A tryptophan on a helix, with arginines and a tyrosine close by, marks this site on a LysR family transcriptional regulator. The binder is an antibody Fv, with its heavy and light chains each numbered sequentially. All structures and outcomes here come from computation, not from experiment.

Target sequence: MTDTPQPSLKPILRIHFSGQDRLGRGKMELLEHIRETGSISAAGRAMDMSYRRAWLLISELNHMFREPAVESQRGGQKGGGAALTPFGEELLRRFRGMETTLRAAIADDLDWLEANRSTDDASAEKP

Starting design: VH: EVQLVESGGGLVQPGRSLRLSCTASGFTFSFSMMDWVRQAPGKGLEWVAEIDSGGDKYHTEYAESVKGRFTISRDDSKSIVYLQMNSLRTEDTALYYCTRFEFPFIGAEHIMIMDVWGKGTTVTVSS VL: DIQMTQSPSSVSASVGDRVTITCRASQSIYDNLNWYQQKPGKAPKLLIYKASNLQSGVPSRFSGSGSGTDFTLTISSLQPEDFASYFCQQYYGLPLTFGGGTKVEME

This is the structural model for those sequences.
């Protein structure tokens, strides 16, 4: 069976902390882009979000734990020079590890869900 | 010297349009996020709109009170930010400031400041 | 929206007085708060950033404190040039919001 143009099943992990703090795919994806580009601005553009939105996500993340996840680096313009701290690297590694474990643990359930998907066009009309 | 100079204000009737301009000098304009803030006579400050820097795509944000009526844009080659104001209302009467937003990122400190302001241009909406 | 409630709305004071202005956020903004000074007929000027840090060129008689929801701007010994309006501003979330302002005027 080959992958179709349709998206494959994607479980989403989101961890809710006390208060309003949330840790999930968006913050992890932003961390990955910062690690790859060294720039909050470039990371935001990669995710089609404004620099302000990216900055606010990083600010939230840096307030969630006893150690910051992201810190400034030499050479940035508009606060663009950034890197993951050792804590940020470990956080990303652990979160991606949790996602991998989750996917493995529910693999049979995901296969069952996929096998029972409708064969009809998902855009079929409904009132 | 870093400078912002607003222009384009005036007296207009409700329902009409105006375009404000803000000409920047003394800094690398294309790296800066730019905002409009207004102040009604005898009143406090109200954030109006913001345009991000960079690339081929400029993200914008608007106060709810102006969304759909105002459009912020920029011309980096001329170092000008614009505010197109359509469907003006009497409550839009204010002194309109152009301001530069800065995001100093030192260590893990999240700092967001409006560090440079113009002198403003007055918009009066009355019959 | 994060509402910023500033008090008092005005204060009458004399040169040499200690002046205290408070700002309360409708939800925690951590220390994501700035203070601006606005003299009559002039644009606002940044005074304090990130709750407690003095902007370059701001006299040491100005100080800021607080975190979470409650913030204070203090002028330890009022000078003639300090008669102005003062605004707090949060930058924790959009829309950016300002306090209603405090007018410090000569007694």

The starting design is the first baseline, and each variant is built on and compared with the current baseline.

## Variant 1

What does heavy p.Phe101Ala, in CDR-H3, do?

Result: Predicted binding is improved, and this becomes the baseline. Phenylalanine rests against target Arg52, whereas alanine makes no lasting contact. Backbone hydrogen bonds appear from heavy Phe103 to target Tyr51 and Trp55, and from heavy Pro104 to Trp55. Although some packing is lost, removing the ring may let the loop settle better.

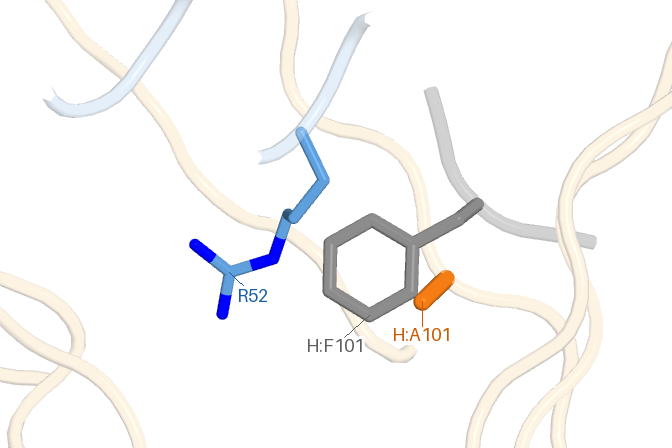
Heavy p.Phe101Ala beside target Arg52, with the old side chain gray, the new one orange and the target blue. In every panel, a dashed line is a polar contact in that particular model; the text counts only contacts that most of the models share.

## Variant 2

How does heavy p.Phe103Lys, in the same loop, fare?

Result: Predicted binding is greatly reduced. Phenylalanine lies against target Arg52 and Trp55, but the lysine variant cannot be placed reliably. Losing the ring and bringing a positive charge near arginine are both plausible causes.

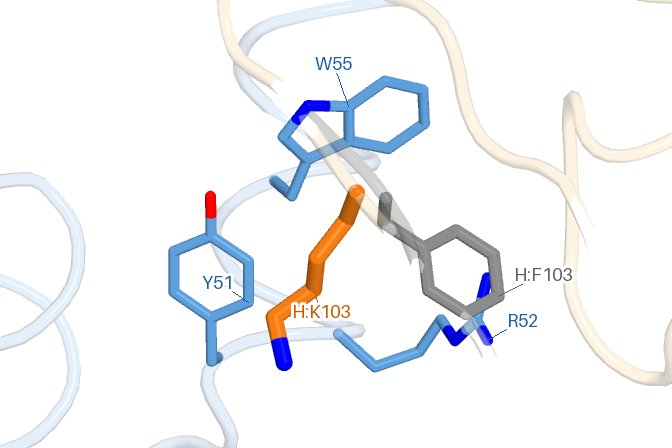
Heavy p.Phe103Lys with target Tyr51, Arg52 and Trp55.

## Variant 3

What follows from light p.Tyr92Thr, in CDR-L3?

Result: Predicted binding is essentially unchanged, and the baseline keeps tyrosine. Its contact with target His63 gives way to threonine grazing target Leu56. A new hydrogen bond from light Tyr30 to target Asp21 may help compensate.

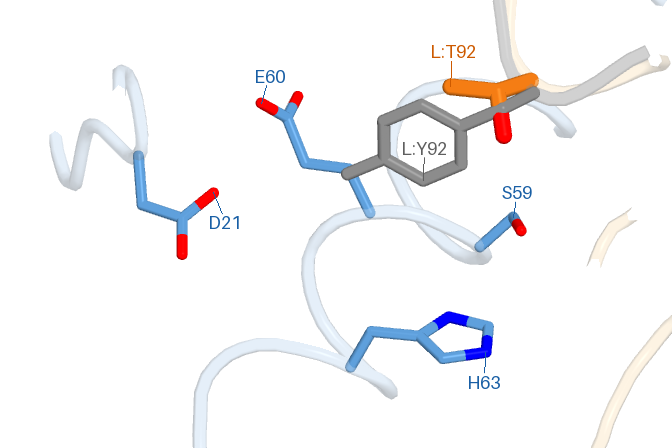
Light p.Tyr92Thr with target Asp21, Glu60 and His63.

## Variant 4

What happens when heavy p.Phe105Leu, in CDR-H3, accompanies light p.Leu96Tyr, in CDR-L3?

Result: The pair sharply reduces predicted binding. Heavy Phe105 covers target Ile40, Ile58 and the Val70 to Ser72 strand, while light Leu96 only brushes target Arg52. No dependable arrangement emerges for the variant, and neither substitution can be singled out.

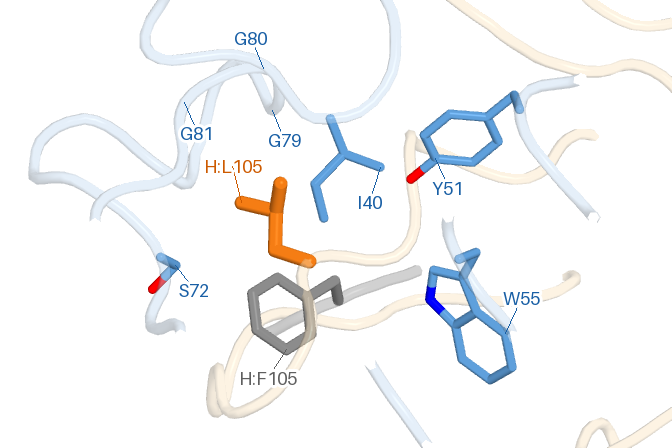
Heavy p.Phe105Leu with target Ile40, Tyr51, Trp55 and Ser72.

## Variant 5

How does heavy p.Phe105Trp compare?

Result: It leaves predicted binding about the same, so phenylalanine stays. Tryptophan holds on to target Val70, Glu71 and Ser72 but leaves Ile40 and Ile58. The strand seems to accept a larger aromatic ring without net benefit.

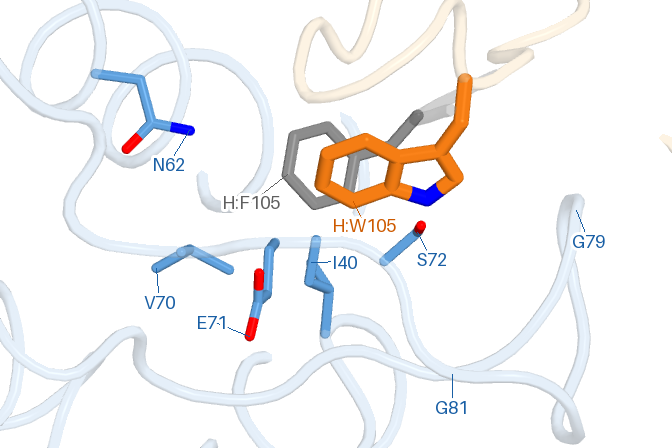
Heavy p.Phe105Trp with target Ile40, Val70, Glu71 and Ser72.

## Variant 6

What about heavy p.Phe105Leu with light p.Tyr92Pro?

Result: Predicted binding is reduced. Leucine reaches target Glu71 and Ser72 but misses the hydrophobic Ile40, Ile58 and Val70, and proline gives up target His63. Either loss could contribute.

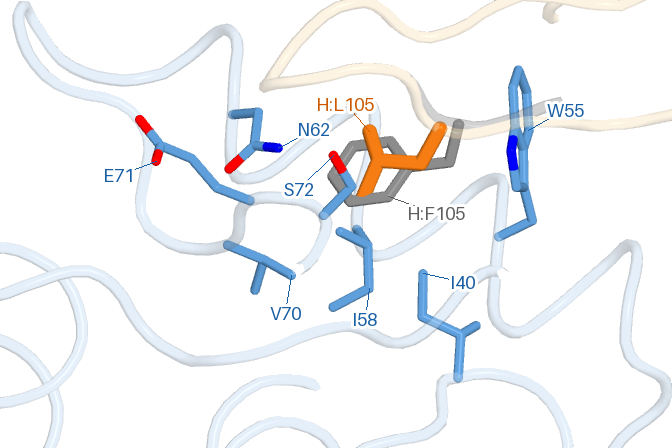
Heavy p.Phe105Leu with target Ile40, Ile58, Val70, Glu71 and Ser72.

## Variant 7

What is the effect of heavy p.Phe105His?

Result: A large reduction in predicted binding follows. Histidine loses the phenylalanine's packing and merely skims target Gly79. This partly hydrophobic patch probably needs a larger, less polar ring.

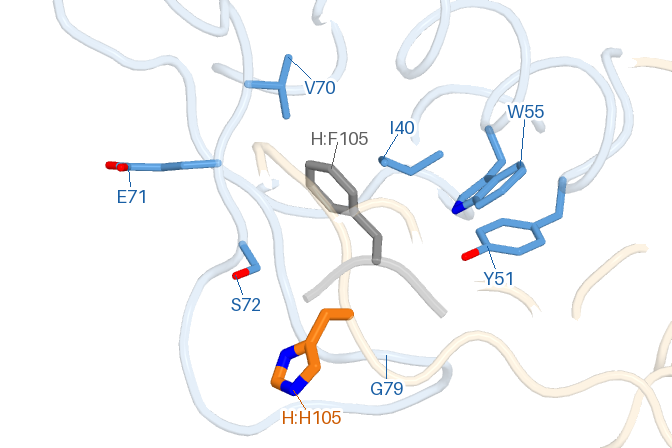
Heavy p.Phe105His with target Ile40, Val70, Ser72 and Gly79.

## Variant 8

How do heavy p.Pro104Gln, in CDR-H3, and light p.Leu94Tyr, in CDR-L3, fare together?

Result: They reduce predicted binding. Tyrosine keeps leucine's contacts with target Arg52, Arg53 and Leu56 and adds a hydrogen bond to Arg52. Glutamine, however, loses proline's backbone bond to target Trp55, and heavy Phe103 loses its backbone bonds too. A disturbed heavy loop may outweigh the gain, though the substitutions are not separated.

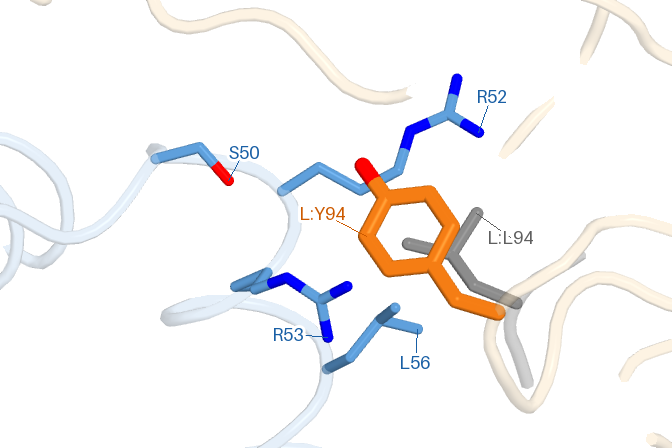
Light p.Leu94Tyr with target Arg52, Arg53 and Leu56.

## Variant 9

What comes of heavy p.Phe31Trp, in CDR-H1, plus light p.Tyr91Ile, in CDR-L3?

Result: Predicted binding is strongly reduced. In the baseline, heavy Phe31 has no persistent contact and light Tyr91 leans on target Trp55. The variant's position is too uncertain for contacts to explain the loss.

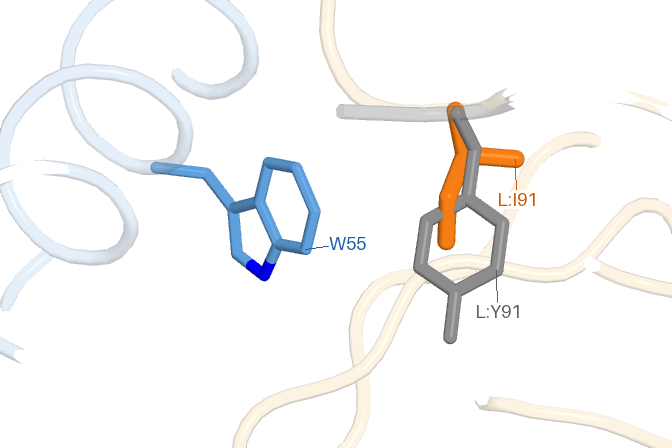
Light p.Tyr91Ile with target Trp55.

## Variant 10

What if heavy p.His110Glu, in CDR-H3, is paired with light p.Leu94Tyr?

Result: This greatly reduces predicted binding, and no trustworthy complex emerges. Histidine nestles among target Trp55, Ile58, Ser59 and Asn62 and hydrogen bonds to the helix backbone, while leucine meets Arg52, Arg53 and Leu56. A carboxylate may fit the histidine's niche poorly, but the tyrosine could share the blame.

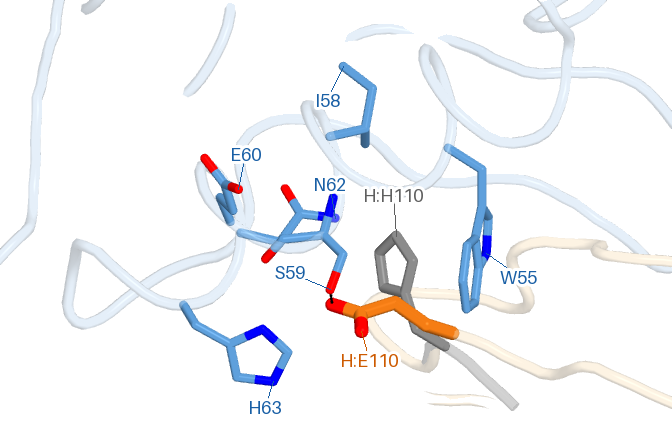
Heavy p.His110Glu with target Trp55, Ile58, Ser59 and Asn62.

## Variant 11

What do heavy p.Met33Asp, in CDR-H1, and heavy p.Pro104Ile do?

Result: Together they improve predicted binding, and both enter the baseline. Methionine's packing against target Arg52 is exchanged for an aspartate salt bridge to target Lys78, and heavy Asp35 now pairs with Arg52. Isoleucine preserves the backbone bond to target Trp55. Better charge matching is a likely contributor, though neither substitution is tested alone.

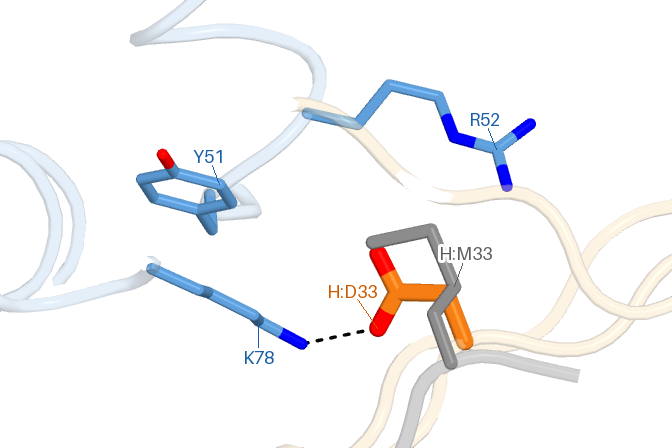
Heavy p.Met33Asp with target Tyr51, Arg52 and Lys78.

## Variant 12

How does heavy p.Phe31Glu with heavy p.Phe103Tyr compare?

Result: Predicted binding is improved, and both are carried forward. Tyrosine stays against target Arg52 and Trp55, trades a backbone bond to Tyr51 for packing, and hydrogen bonds to Arg52. Glutamate, like phenylalanine, only grazes target Lys78. The added hydroxyl and the extra negative charge near a basic surface could each help.

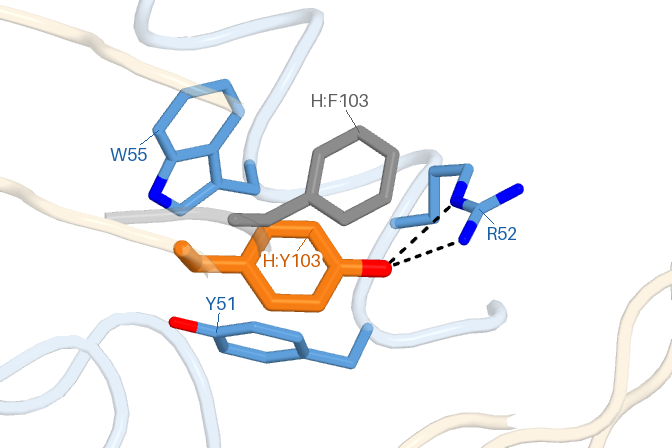
Heavy p.Phe103Tyr with target Tyr51, Arg52 and Trp55.

## Variant 13

What does light p.Tyr92Pro do alone?

Result: It reduces predicted binding. In this baseline, tyrosine hydrogen bonds to target Asp21 and lies against Glu60 and His63, whereas proline scarcely reaches Leu56. Light Asn32 also loses its bond to His63. The tyrosine appears to do more here than in variant 3, although proline may also strain the loop.

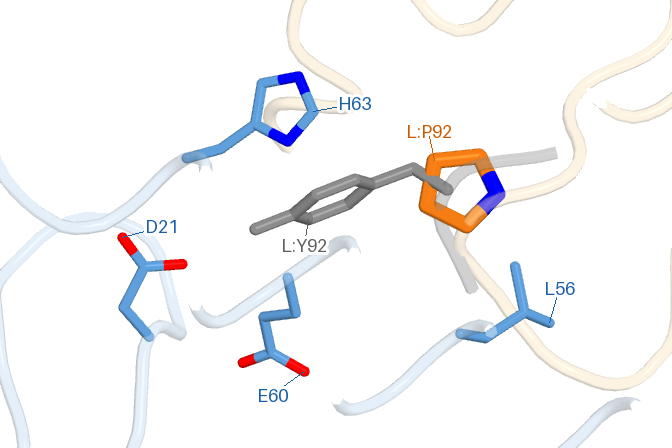
Light p.Tyr92Pro with target Asp21, Leu56, Glu60 and His63.

## Variant 14

What follows from heavy p.Asp33Trp with light p.Gln27Asn, in CDR-L1?

Result: Predicted binding is much reduced. Tryptophan meets target Tyr51 but forfeits the Lys78 salt bridge, and heavy Lys57 loses its bridge to target Asp48. The shorter asparagine retains only a faint contact with target Gln20. Lost charge pairing may matter, but the effects are entangled.

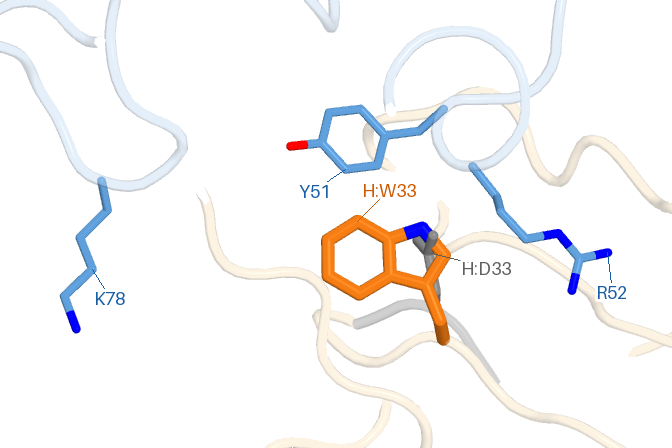
Heavy p.Asp33Trp with target Tyr51, Arg52 and Lys78.

## Variant 15

How do heavy p.Asp33Leu and heavy p.Ala101Pro fare?

Result: With both, predicted binding is reduced. Leucine cannot form the salt bridge to target Lys78, and proline loses alaninine's marginal contact with target Arg52. Heavy Glu50 replaces heavy Asp35 as the partner of Arg52. As in variant 14, the missing acid is a plausible cause, though proline may also reshape CDR-H3.

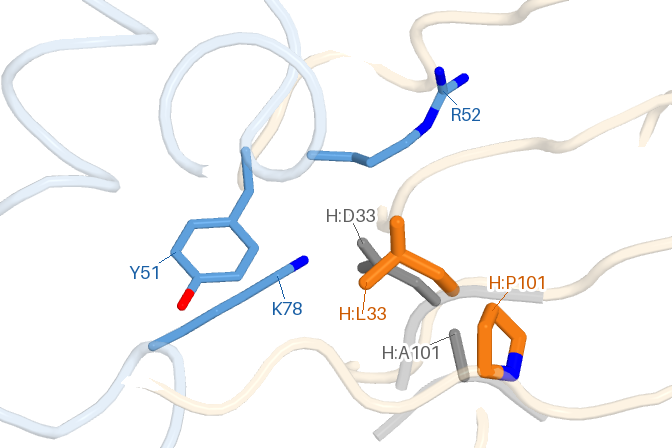
Heavy p.Asp33Leu and p.Ala101Pro with target Tyr51, Arg52 and Lys78.

## Variant 16

What about heavy p.Ser53Ile, in CDR-H2, with light p.Tyr92Thr?

Result: The combination reduces predicted binding. Isoleucine replaces serine's hydrogen bond to target Lys78 with simple packing, and threonine loses target Asp21, Glu60 and His63. Threonine is neutral in variant 3, but the tyrosine is more engaged now, so either substitution could be responsible.

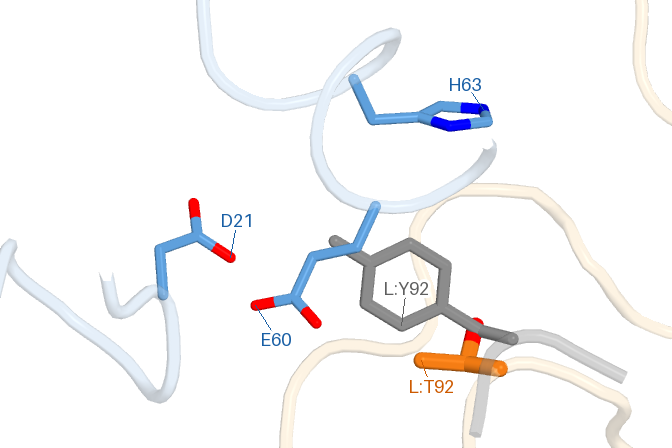
Light p.Tyr92Thr with target Asp21, Glu60 and His63.

## Variant 17

What is the effect of heavy p.Tyr103Val with light p.Asn32Thr, in CDR-L1?

Result: Predicted binding is sharply reduced. Valine still touches target Tyr51 and Trp55 but no longer reaches Arg52, and threonine drops asparagine's hydrogen bond to target His63. Both replacements may be too short for these partners.

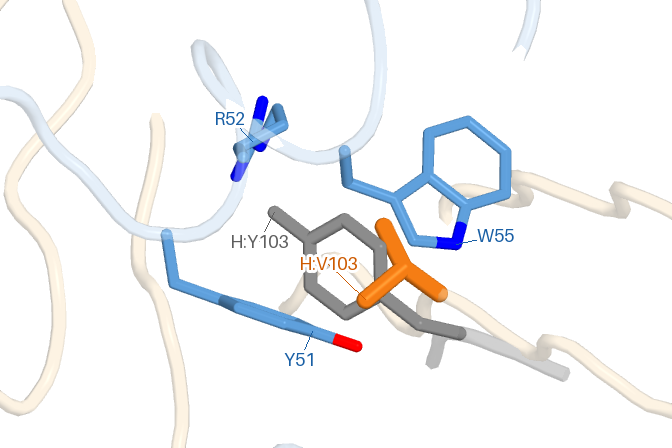
Heavy p.Tyr103Val with target Tyr51, Arg52 and Trp55.

## The final design

Variant 12 is the best overall, with predicted binding greatly improved over the start. It carries heavy p.Phe31Glu, p.Met33Asp, p.Phe101Ala, p.Phe103Tyr and p.Pro104Ile, and the original light chain.

Final sequence: VH: EVQLVESGGGLVQPGRSLRLSCTASGFTFSESDMDWVRQAPGKGLEWVAEIDSGGDKYHTEYAESVKGRFTISRDDSKSIVYLQMNSLRTEDTALYYCTRAEYIFIGAEHIMIMDVWGKGTTVTVSS VL: DIQMTQSPSSVSASVGDRVTITCRASQSIYDNLNWYQQKPGKAPKLLIYKASNLQSGVPSRFSGSGSGTDFTLTISSLQPEDFASYFCQQYYGLPLTFGGGTKVEME

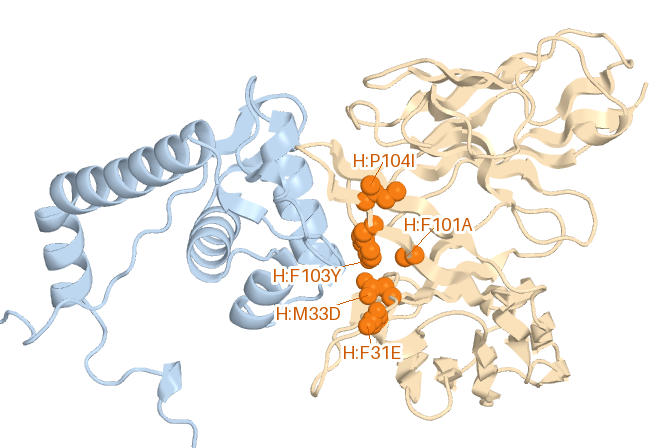
The whole final complex, with the target pale blue, the binder pale orange and side chains that differ from the start as orange spheres.

## What the target wants

The predictions favor aromatic packing from CDR-H3: tyrosine at heavy 103 against target Tyr51, Arg52 and Trp55, and phenylalanine or tryptophan at heavy 105 along the target's Val70 to Ser72 strand. Small alanine is preferred to phenylalanine at heavy 101, and the best design keeps heavy His110 against the helix.

They also favor polar partners around that core. Heavy Asp33, Asp35 and Glu61 pair with target Lys78, Arg52 and Arg53 respectively, heavy Ser53 hydrogen bonds to Lys78, and light Tyr30, Asn32 and Tyr92 engage the area of target Asp21 and His63.

The clearest things to avoid are lysine at heavy 103, histidine at heavy 105 and proline at light 92. Paired substitutions also argue, less directly, against hydrophobic residues at heavy 33, valine at heavy 103, leucine at heavy 105 and glutamate at heavy 110.